Fitting an antibody to a bacterial single-stranded DNA-binding protein

How can a binder grip a surface where charged and oily side chains sit side by side? This site centres on a helix bearing acids, a lysine, a valine and a tryptophan. Covering the oily groups is generally favorable, but covering a charge costs energy unless it finds a partner.

The target is a bacterial single-stranded DNA-binding protein: MVNINSVVVVGRVGQDPEMKYFESGKIKTTFSVAVNRWDSRTKEEATDWFNIEVWDKQAEVAGEWVKKGRMVGIEGRLAVSKWKGPDGEENERYFIRCSNVRLMGSKKEEA

The starting binder is an antibody Fv: VH: QVQLVQSGAELKKPGASVKLSCKASGYTPEGFLASWVKQATGQGLEWIGEIFIFRGKAYYNEKFKGRATLTADKSTSTAYMELRSLRSEDSAVYFCARLTMEVLGYIWGTGTTVTVSS VL: DIQMTQSPSSLSASVGDRVTITCKASDHLDNKVAWYQQKPGQAPRLLISGTSYLATGVPSRFSGSGTGKDYTLTISSLQPEDFATYYCQQLYGFYTTFGGGTKVEIK

Predicted starting complex, target first:
């Protein structure tokens, strides 16, 4: 059976990315992206925060390109991490497992 | 169109060094990455390494570690590769390349022919 | 390092033929595969990235497919300008690697 899991967001980076280098040789880059929307209930702008996770080659690319305040486009899939805390409680955290990062608003590159 | 313009052909003697350049023409994107690839005559493609221009961080194929040095000048969007202690088997075309922004792939420079002969 | 085994190393074909070139990786690639065309004296040209995404300006007769460790480049109807050498590349591992190349020659 074919599954579908695709997420695209455009927003501003909340802080400089965090990079981790693992002994296995894998590399992870994480950051958050703020997306503004109008909340018709409250009559105010609201901000949704999305956690972004990028691995390996693209993690180094994201580490080079992503900076606080920059407008980025994120393409990936919705993912969840689940674990048990010290007291046995069940925890989960949703994030976007990013497959592509795009700088928005820069002069375009033609391939 | 973005082009990667590489320096001209080099003729060297064994034991010498060569320093090749690769300049991004027509744009200067943040996060310019320069990858370097060797192709000897009639042979396949062999990755030498890459440098992240703004962070100055370089990664090397183990085969070339110790002889190759990758550097960059971000003010001119130019990457450099220096290859030391040249041997006849270093005779090849050397390409630089950059990554595409959305889905990773290489966009290749024009290539520089290096000939090492006594 | 992840090795890419490309086959065949060469093939002879006629204009109009369907040509299939394969690359087998030593590890799973999460579809991070690119394909290049290279003619003598020229730099490689990007054909396909991300296994199946056609690069700008590349004719639709080129297509890519695959998953896991097994990836294919297909030319649905070979044209005279398609006689060249083709390379695959994995961009999943940090240390990228290329297949050995496939020379497509006129029969």
């Amino acid at each position: 059976m074919v599954n579908i899991n695709s997420v695209v967001v455009v927003g501003r980076v909340g802080q400089d990315p965090e990079m981790k280098y693992f002994e296995s040789g894998k590399i992870k880059t994480t950051f958050s992206v703020a997306v503004n929307r109008w909340d018709s209930r409250t009559k105010e702008e609201a901000t949704d925060w999305f956690n972004i996770e990028v691995w390996d080659k693209q993690a180094e690319v994201a580490g080079e390109w992503v900076k606080k305040g920059r407008m980025v486009g994120i393409e990936g899939r919705l993912a969840v991490s689940k674990w048990k805390g010290p007291d046995g409680e069940e925890n989960e955290r949703y994030f976007i497992r990013c497959s592509n990062v795009r700088l928005m608003g820069s002069k375009k590159e033609e391939a | 169109q973005v082009q990667l313009v590489q320096s001209g052909a080099e003729l060297k003697k064994p034991g010498a060094s060569v320093k090749l350049s690769c300049k991004a023409s027509g744009y200067t994107p943040e996060g310019f990455l320069a990858s370097w690839v060797k192709q000897a005559t009639g042979q396949g493609l062999e990755w030498i390494g890459e440098i992240f221009i703004f962070r100055g961080k370089a990664y090397y194929n183990e085969k070339f570690k110790g002889r190759a040095t990758l550097t960059a000048d971000k003010s001119t969007s130019t990457a450099y590769m220096e290859l030391r202690s040249l041997r006849s088997e270093d005779s090849a075309v050397y390409f630089c390349a950059r990554l595409t922004m959305e889905v990773l792939g290489y966009i290749w420079g024009t290539g520089t022919t290096v000939t090492v002969s006594s | 390092d992840i090795q890419m085994t490309q086959s065949p190393s060469s093939l002879s074909a006629s204009v109009g033929d369907r040509v299939t070139i394969t690359c087998k990786a030593s590890d799973h690639l999460d579809n991070k595969v690119a394909w290049y065309q290279q003619k003598p004296g020229q730099a490689p040209r990007l054909l396909i990235s991300g296994t199946s995404y056609l690069a700008t300006g590349v004719p639709s007769r080129f297509s890519g497919s695959g998953t896991g460790k097994d990836y294919t480049l297909t030319i649905s109807s070979l044209q005279p300008e398609d006689f060249a050498t083709y390379y695959c590349q994995q961009l999943y591992g940090f240390y990228t690697t290329f297949g050995g190349g496939t020379k497509v020659e006129i029969k």

All structures and binding effects here come from computation, and none from laboratory measurement. Binder residues carry HC (heavy chain) or LC (light chain), numbered sequentially along each chain; residues without a prefix are the target's. Each round mutates the template, the best design so far, and is compared with it.

Round 1. Q: HC L33 in CDR-H1 has no consistent contact, while HC F52 in CDR-H2 lies against E60 and E64. Is HC L33F with HC F52V predicted to be beneficial, detrimental or neutral? A: Strongly detrimental. The variant cannot be placed reliably, so contacts offer no explanation, though valine may be too small to cover the helix.

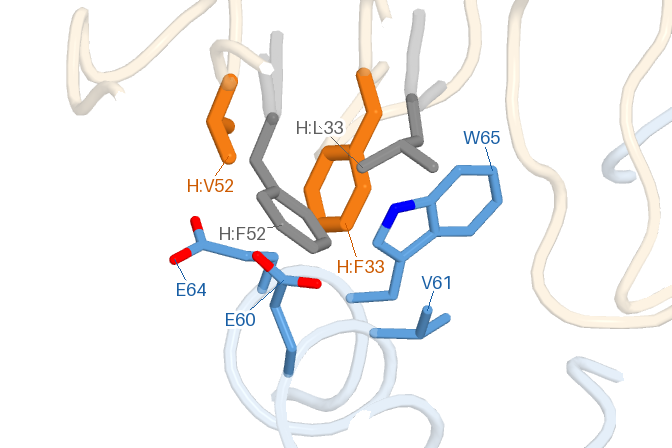
HC F52V and HC L33F near target E60, V61, E64 and W65, with old side chains gray, new ones orange and target residues blue. Each close-up shows one of several predicted models, with close polar atoms joined by dashes; a bond that most other predictions lack is treated as absent in the text.

Round 2. Q: HC R55, also in CDR-H2, forms salt bridges with E60 and E64, the acids beneath HC F52. After HC F52N and HC R55N, is the binder predicted to attach better? A: No, less well. No dependable pose emerges. Asparagines supply neither a broad ring nor a positive charge, and either loss could matter.

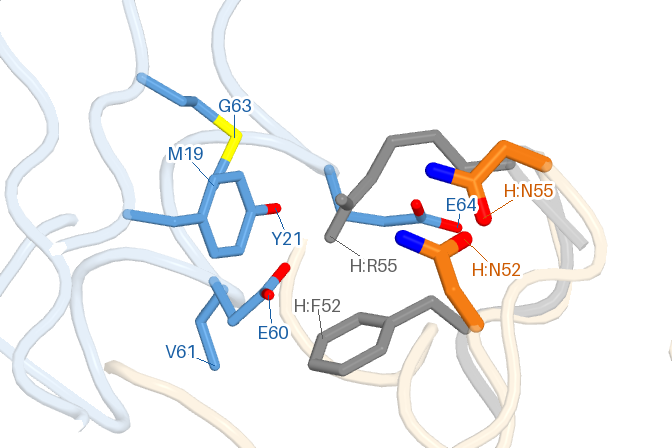
HC R55N and HC F52N laid onto the template's pose, near target M19, Y21, E60, V61, G63 and E64.

Round 3. Q: LC K32 in CDR-L1 grazes Q58 and S99, and LC Y92 in CDR-L3 grazes D56 and K57. How does predicted binding shift, if at all, with LC K32D and LC Y92V? A: Sharply downward. The pose is uncertain, and such faint original contacts do not explain the drop.

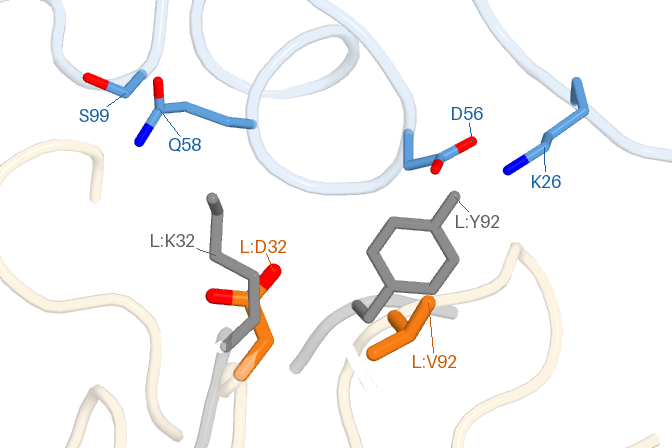
LC K32D and LC Y92V near target K26, D56, Q58 and S99.

Round 4. Q: HC E30 in CDR-H1 pairs with R70, and HC E50 in CDR-H2 with target K57. What happens to predicted affinity with HC E30L and HC E50D? A: It falls steeply, with no trustworthy pose. Leucine cannot form a salt bridge and the shorter aspartate may not reach its partner, but the effects cannot be separated.

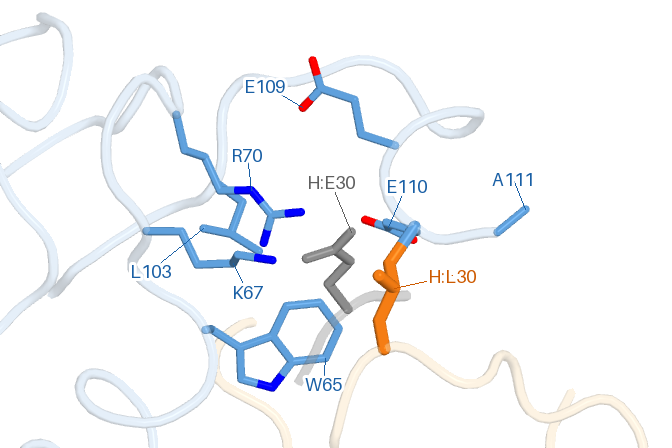
HC E30L near target W65, K67, R70, L103, E109 and E110.

Round 5. Q: HC K57 in CDR-H2 rests on Y21, and HC R98 in CDR-H3 forms a salt bridge with E109. Which label fits the prediction for HC K57W with HC R98Y: beneficial, detrimental or neutral? A: Detrimental. The binding geometry is unresolved. Trading two positive charges for rings plausibly suits this acid-rich site poorly.

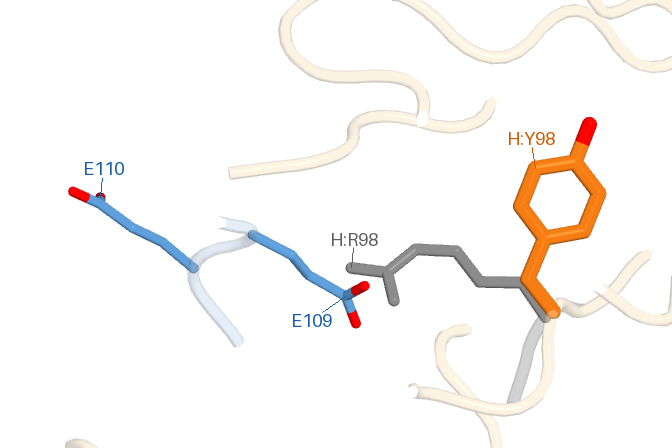
HC R98Y laid onto the template's pose, near target E109 and E110.

Round 6. Q: LC Y92 only brushes D56 and K57; LC F94, in the same loop, packs against I27 and E60 and hydrogen-bonds to K57 through its backbone. With LC Y92K and LC F94L, is attachment predicted to improve? A: Yes, greatly, and this becomes the template. LC K92 gains a salt bridge with D56 and a backbone-to-backbone hydrogen bond with K57, despite the like charge of nearby K26. LC L94 packs against I27, K57 and E60. The loop probably seats better, though neither mutation can claim sole credit.

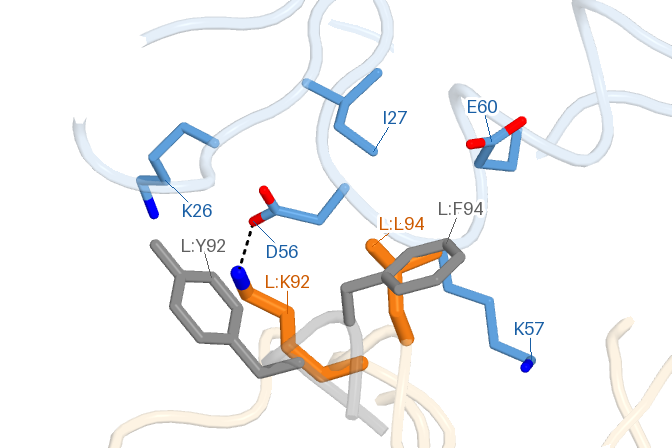
LC F94L and LC Y92K near target K26, I27, D56, K57 and E60.

Round 7. Q: HC R55 now touches M19 and G63 besides bridging E60 and E64, while HC V103 in CDR-H3 skims N100 and R102. Which way, if any, does predicted binding move with HC R55M and HC V103G? A: Far downward. The binder repositions, HC M55 lies against Y21, and HC G103 hardly reaches the helix. Methionine cannot balance the two acids, a likely cost, and glycine may loosen its loop.

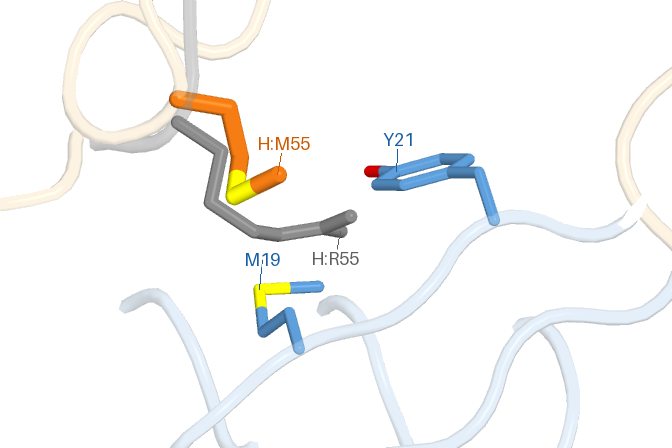
HC R55M near target M19 and Y21, with the template laid onto the new pose.

Round 8. Q: HC L104 in CDR-H3 covers Q58 and V61; LC K32 now leans on Q58 and hydrogen-bonds to the S99 backbone. What do HC L104D and LC K32D do to predicted affinity? A: It drops heavily, and no reliable pose is found. Burying a carboxylate against valine is probably costly, and LC K32D also featured in the drop of round 3.

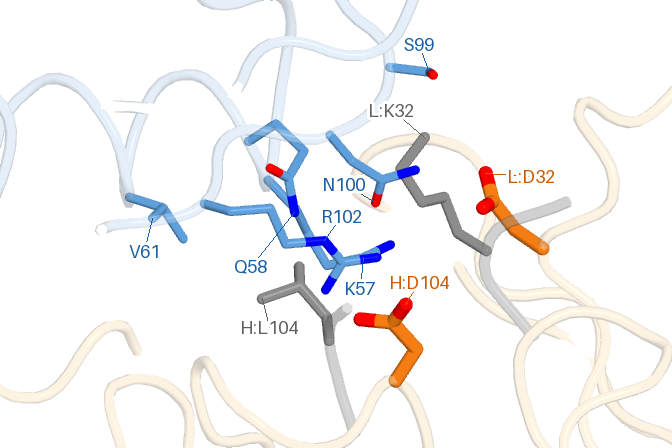
HC L104D and LC K32D near target K57, Q58, V61, S99, N100 and R102.

Round 9. Q: HC F52 spans E60, V61 and E64, and LC L94 meets I27, K57 and E60. Are HC F52V and LC L94S together predicted to be beneficial, detrimental or neutral? A: Very detrimental. The model settles on no convincing arrangement. Both side chains shrink, presumably removing nonpolar cover around E60.

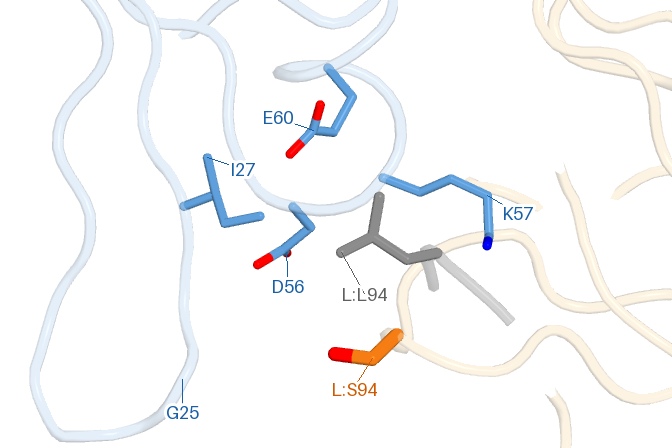
LC L94S near target G25, I27, D56, K57 and E60.

Round 10. Q: HC G31 in CDR-H1 hydrogen-bonds to W65 through its backbone, and HC L33 just reaches V61. After HC G31S and HC L33F, should we expect better attachment? A: No, weaker attachment is predicted. The pose moves: HC S31 has no lasting contact, HC F33 meets target K57, and HC I53 and HC F54 lose their backbone bonds to E64. The ring may be too bulky here, which would also fit round 1.

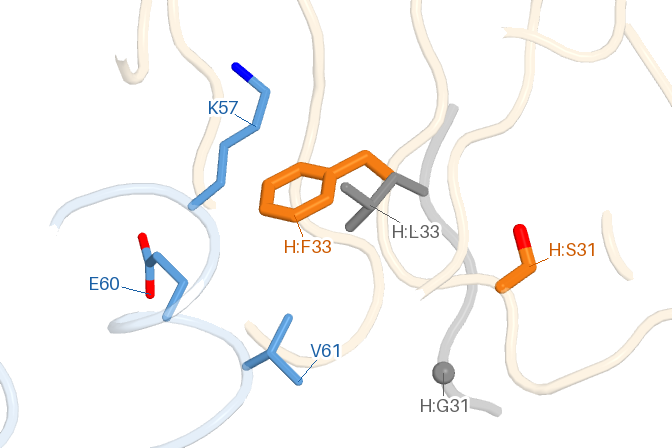
HC L33F and HC G31S near target K57, E60 and V61, with the template laid onto the new pose.

Round 11. Q: HC L33 still only grazes V61, and LC K32 contacts Q58 and the S99 backbone. How does predicted binding respond to HC L33I and LC K32N? A: It shifts upward, and this variant becomes the template. HC I33 packs against V61, E64 and W65, while LC N32 keeps the S99 bond, although HC G31 loses its bond to W65. Isoleucine's branching may fit the helix better, but the asparagine could contribute too.

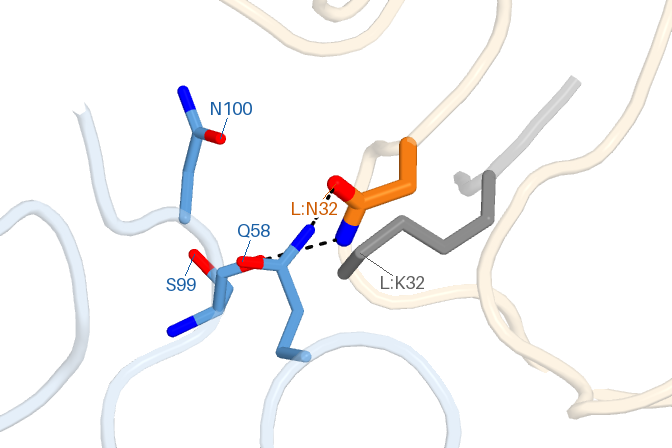
LC K32N near target Q58, S99 and N100.

Round 12. Q: HC L104 sits on Q58 and V61, and LC T96 in CDR-L3 makes no steady contact. What happens to predicted affinity with HC L104F and LC T96S? A: It falls. HC F104 adds contact with target K57, which LC S96 brushes, but HC I33 leaves W65 and HC I53 loses its bond to E64. The larger ring may push neighboring loops out of place.

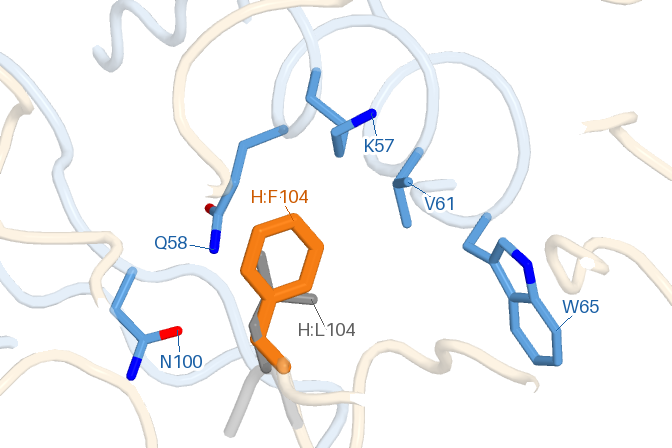
HC L104F near target K57, Q58, V61, W65 and N100.

Round 13. Q: HC I33 nestles against V61, E64 and W65, and LC N32 bonds to the S99 backbone. Would you label the predicted effect of HC I33R with LC N32L beneficial, detrimental or neutral? A: Severely detrimental. The binder shifts, and both new residues make only glancing contact. Arginine probably suits the largely oily patch poorly, and leucine's side chain cannot hydrogen-bond.

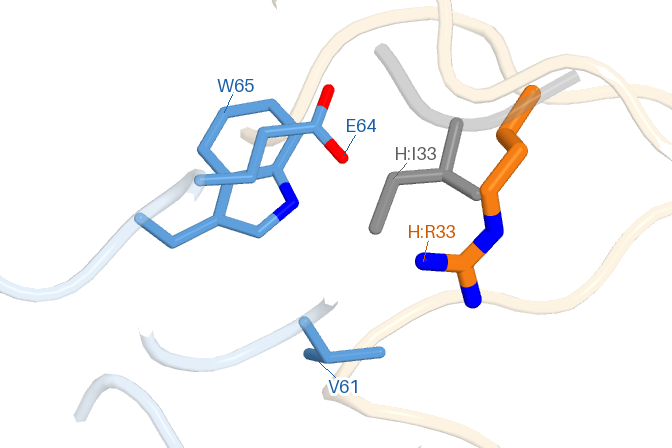
HC I33R near target V61, E64 and W65.

Round 14. Q: HC F52 covers E60, V61 and E64; LC L94 now packs against I27 and D56, with a backbone bond to K57. Do HC F52V and LC L94T give better predicted attachment? A: No, it is poorer. HC V52 packs only against E64, and LC T94 keeps the backbone bond but loses the packing. Both seem too short for their places.

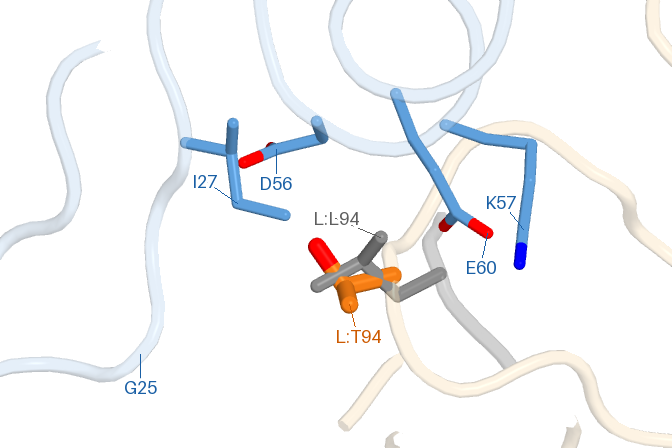
LC L94T near target G25, I27, D56, K57 and E60.

Round 15. Q: HC I33 and HC F52 share V61 and E64, and reach W65 and E60 respectively. Does predicted binding shift with HC I33M and HC F52V? A: It shifts downward. HC M33 touches E60 and V61 instead of E64 and W65, and HC V52 loses V61. Flexible methionine apparently cannot make up for the missing ring and may itself fit less well.

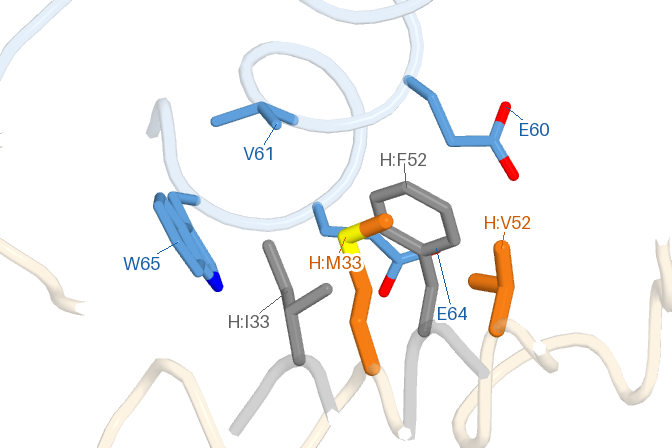
HC I33M and HC F52V near target E60, V61, E64 and W65.

Round 16. Q: HC E30 now lies against R70 and L103, while HC K57 skims Y21 and E60. What becomes of predicted affinity with HC E30N and HC K57R? A: It holds roughly steady, and the template stays. HC N30 makes only slight contacts, whereas HC R57 packs against Y21 and pairs with E60. Gain and loss may cancel, or both may be minor.

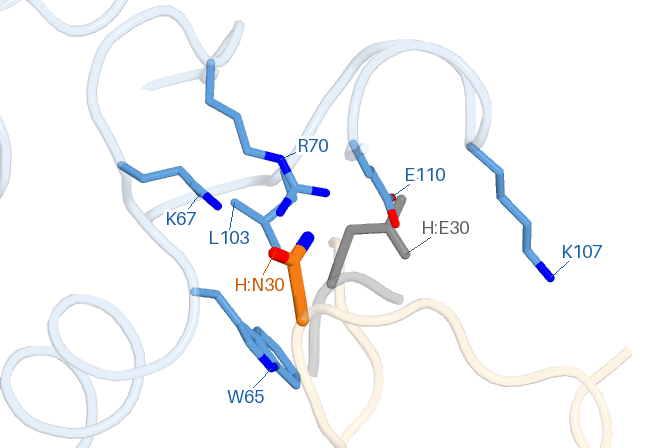
HC E30N near target W65, K67, R70, L103, K107 and E110.

The best design is that of round 11, carrying HC L33I and LC K32N, Y92K and F94L. It is predicted to bind far better than the start, with moderate confidence in the modelled interface.

Its sequence is: VH: QVQLVQSGAELKKPGASVKLSCKASGYTPEGFIASWVKQATGQGLEWIGEIFIFRGKAYYNEKFKGRATLTADKSTSTAYMELRSLRSEDSAVYFCARLTMEVLGYIWGTGTTVTVSS VL: DIQMTQSPSSLSASVGDRVTITCKASDHLDNNVAWYQQKPGQAPRLLISGTSYLATGVPSRFSGSGTGKDYTLTISSLQPEDFATYYCQQLKGLYTTFGGGTKVEIK

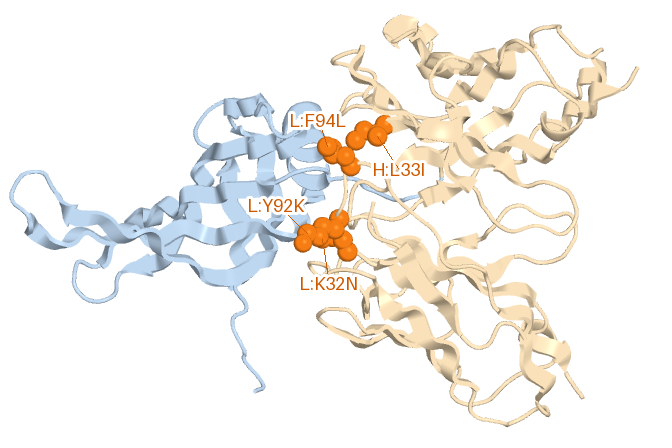
The final complex, with the target pale blue, the binder pale orange and side chains that differ from the start as orange spheres.

What does this target want? Because mutations came in pairs, preferences at single positions remain inferences. Along the helix, the predictions favor compact nonpolar side chains, HC I33 on V61 and W65 and HC L104 on Q58 and V61, beside the broad ring of HC F52. They favor complementary charges: HC R55 against E60 and E64, and HC E50 against target K57. The backbones of HC I53 and HC F54 also hold E64.

On the light chain, they favor LC K92 and LC L94 around I27, D56 and K57, and a neutral hydrogen-bond donor, LC N32, at the S99 backbone. They disfavor shrinking HC F52 or LC L94, removing the charge of HC R55, placing rings or charges at HC 33 or HC 104, and putting aspartate or leucine at LC 32.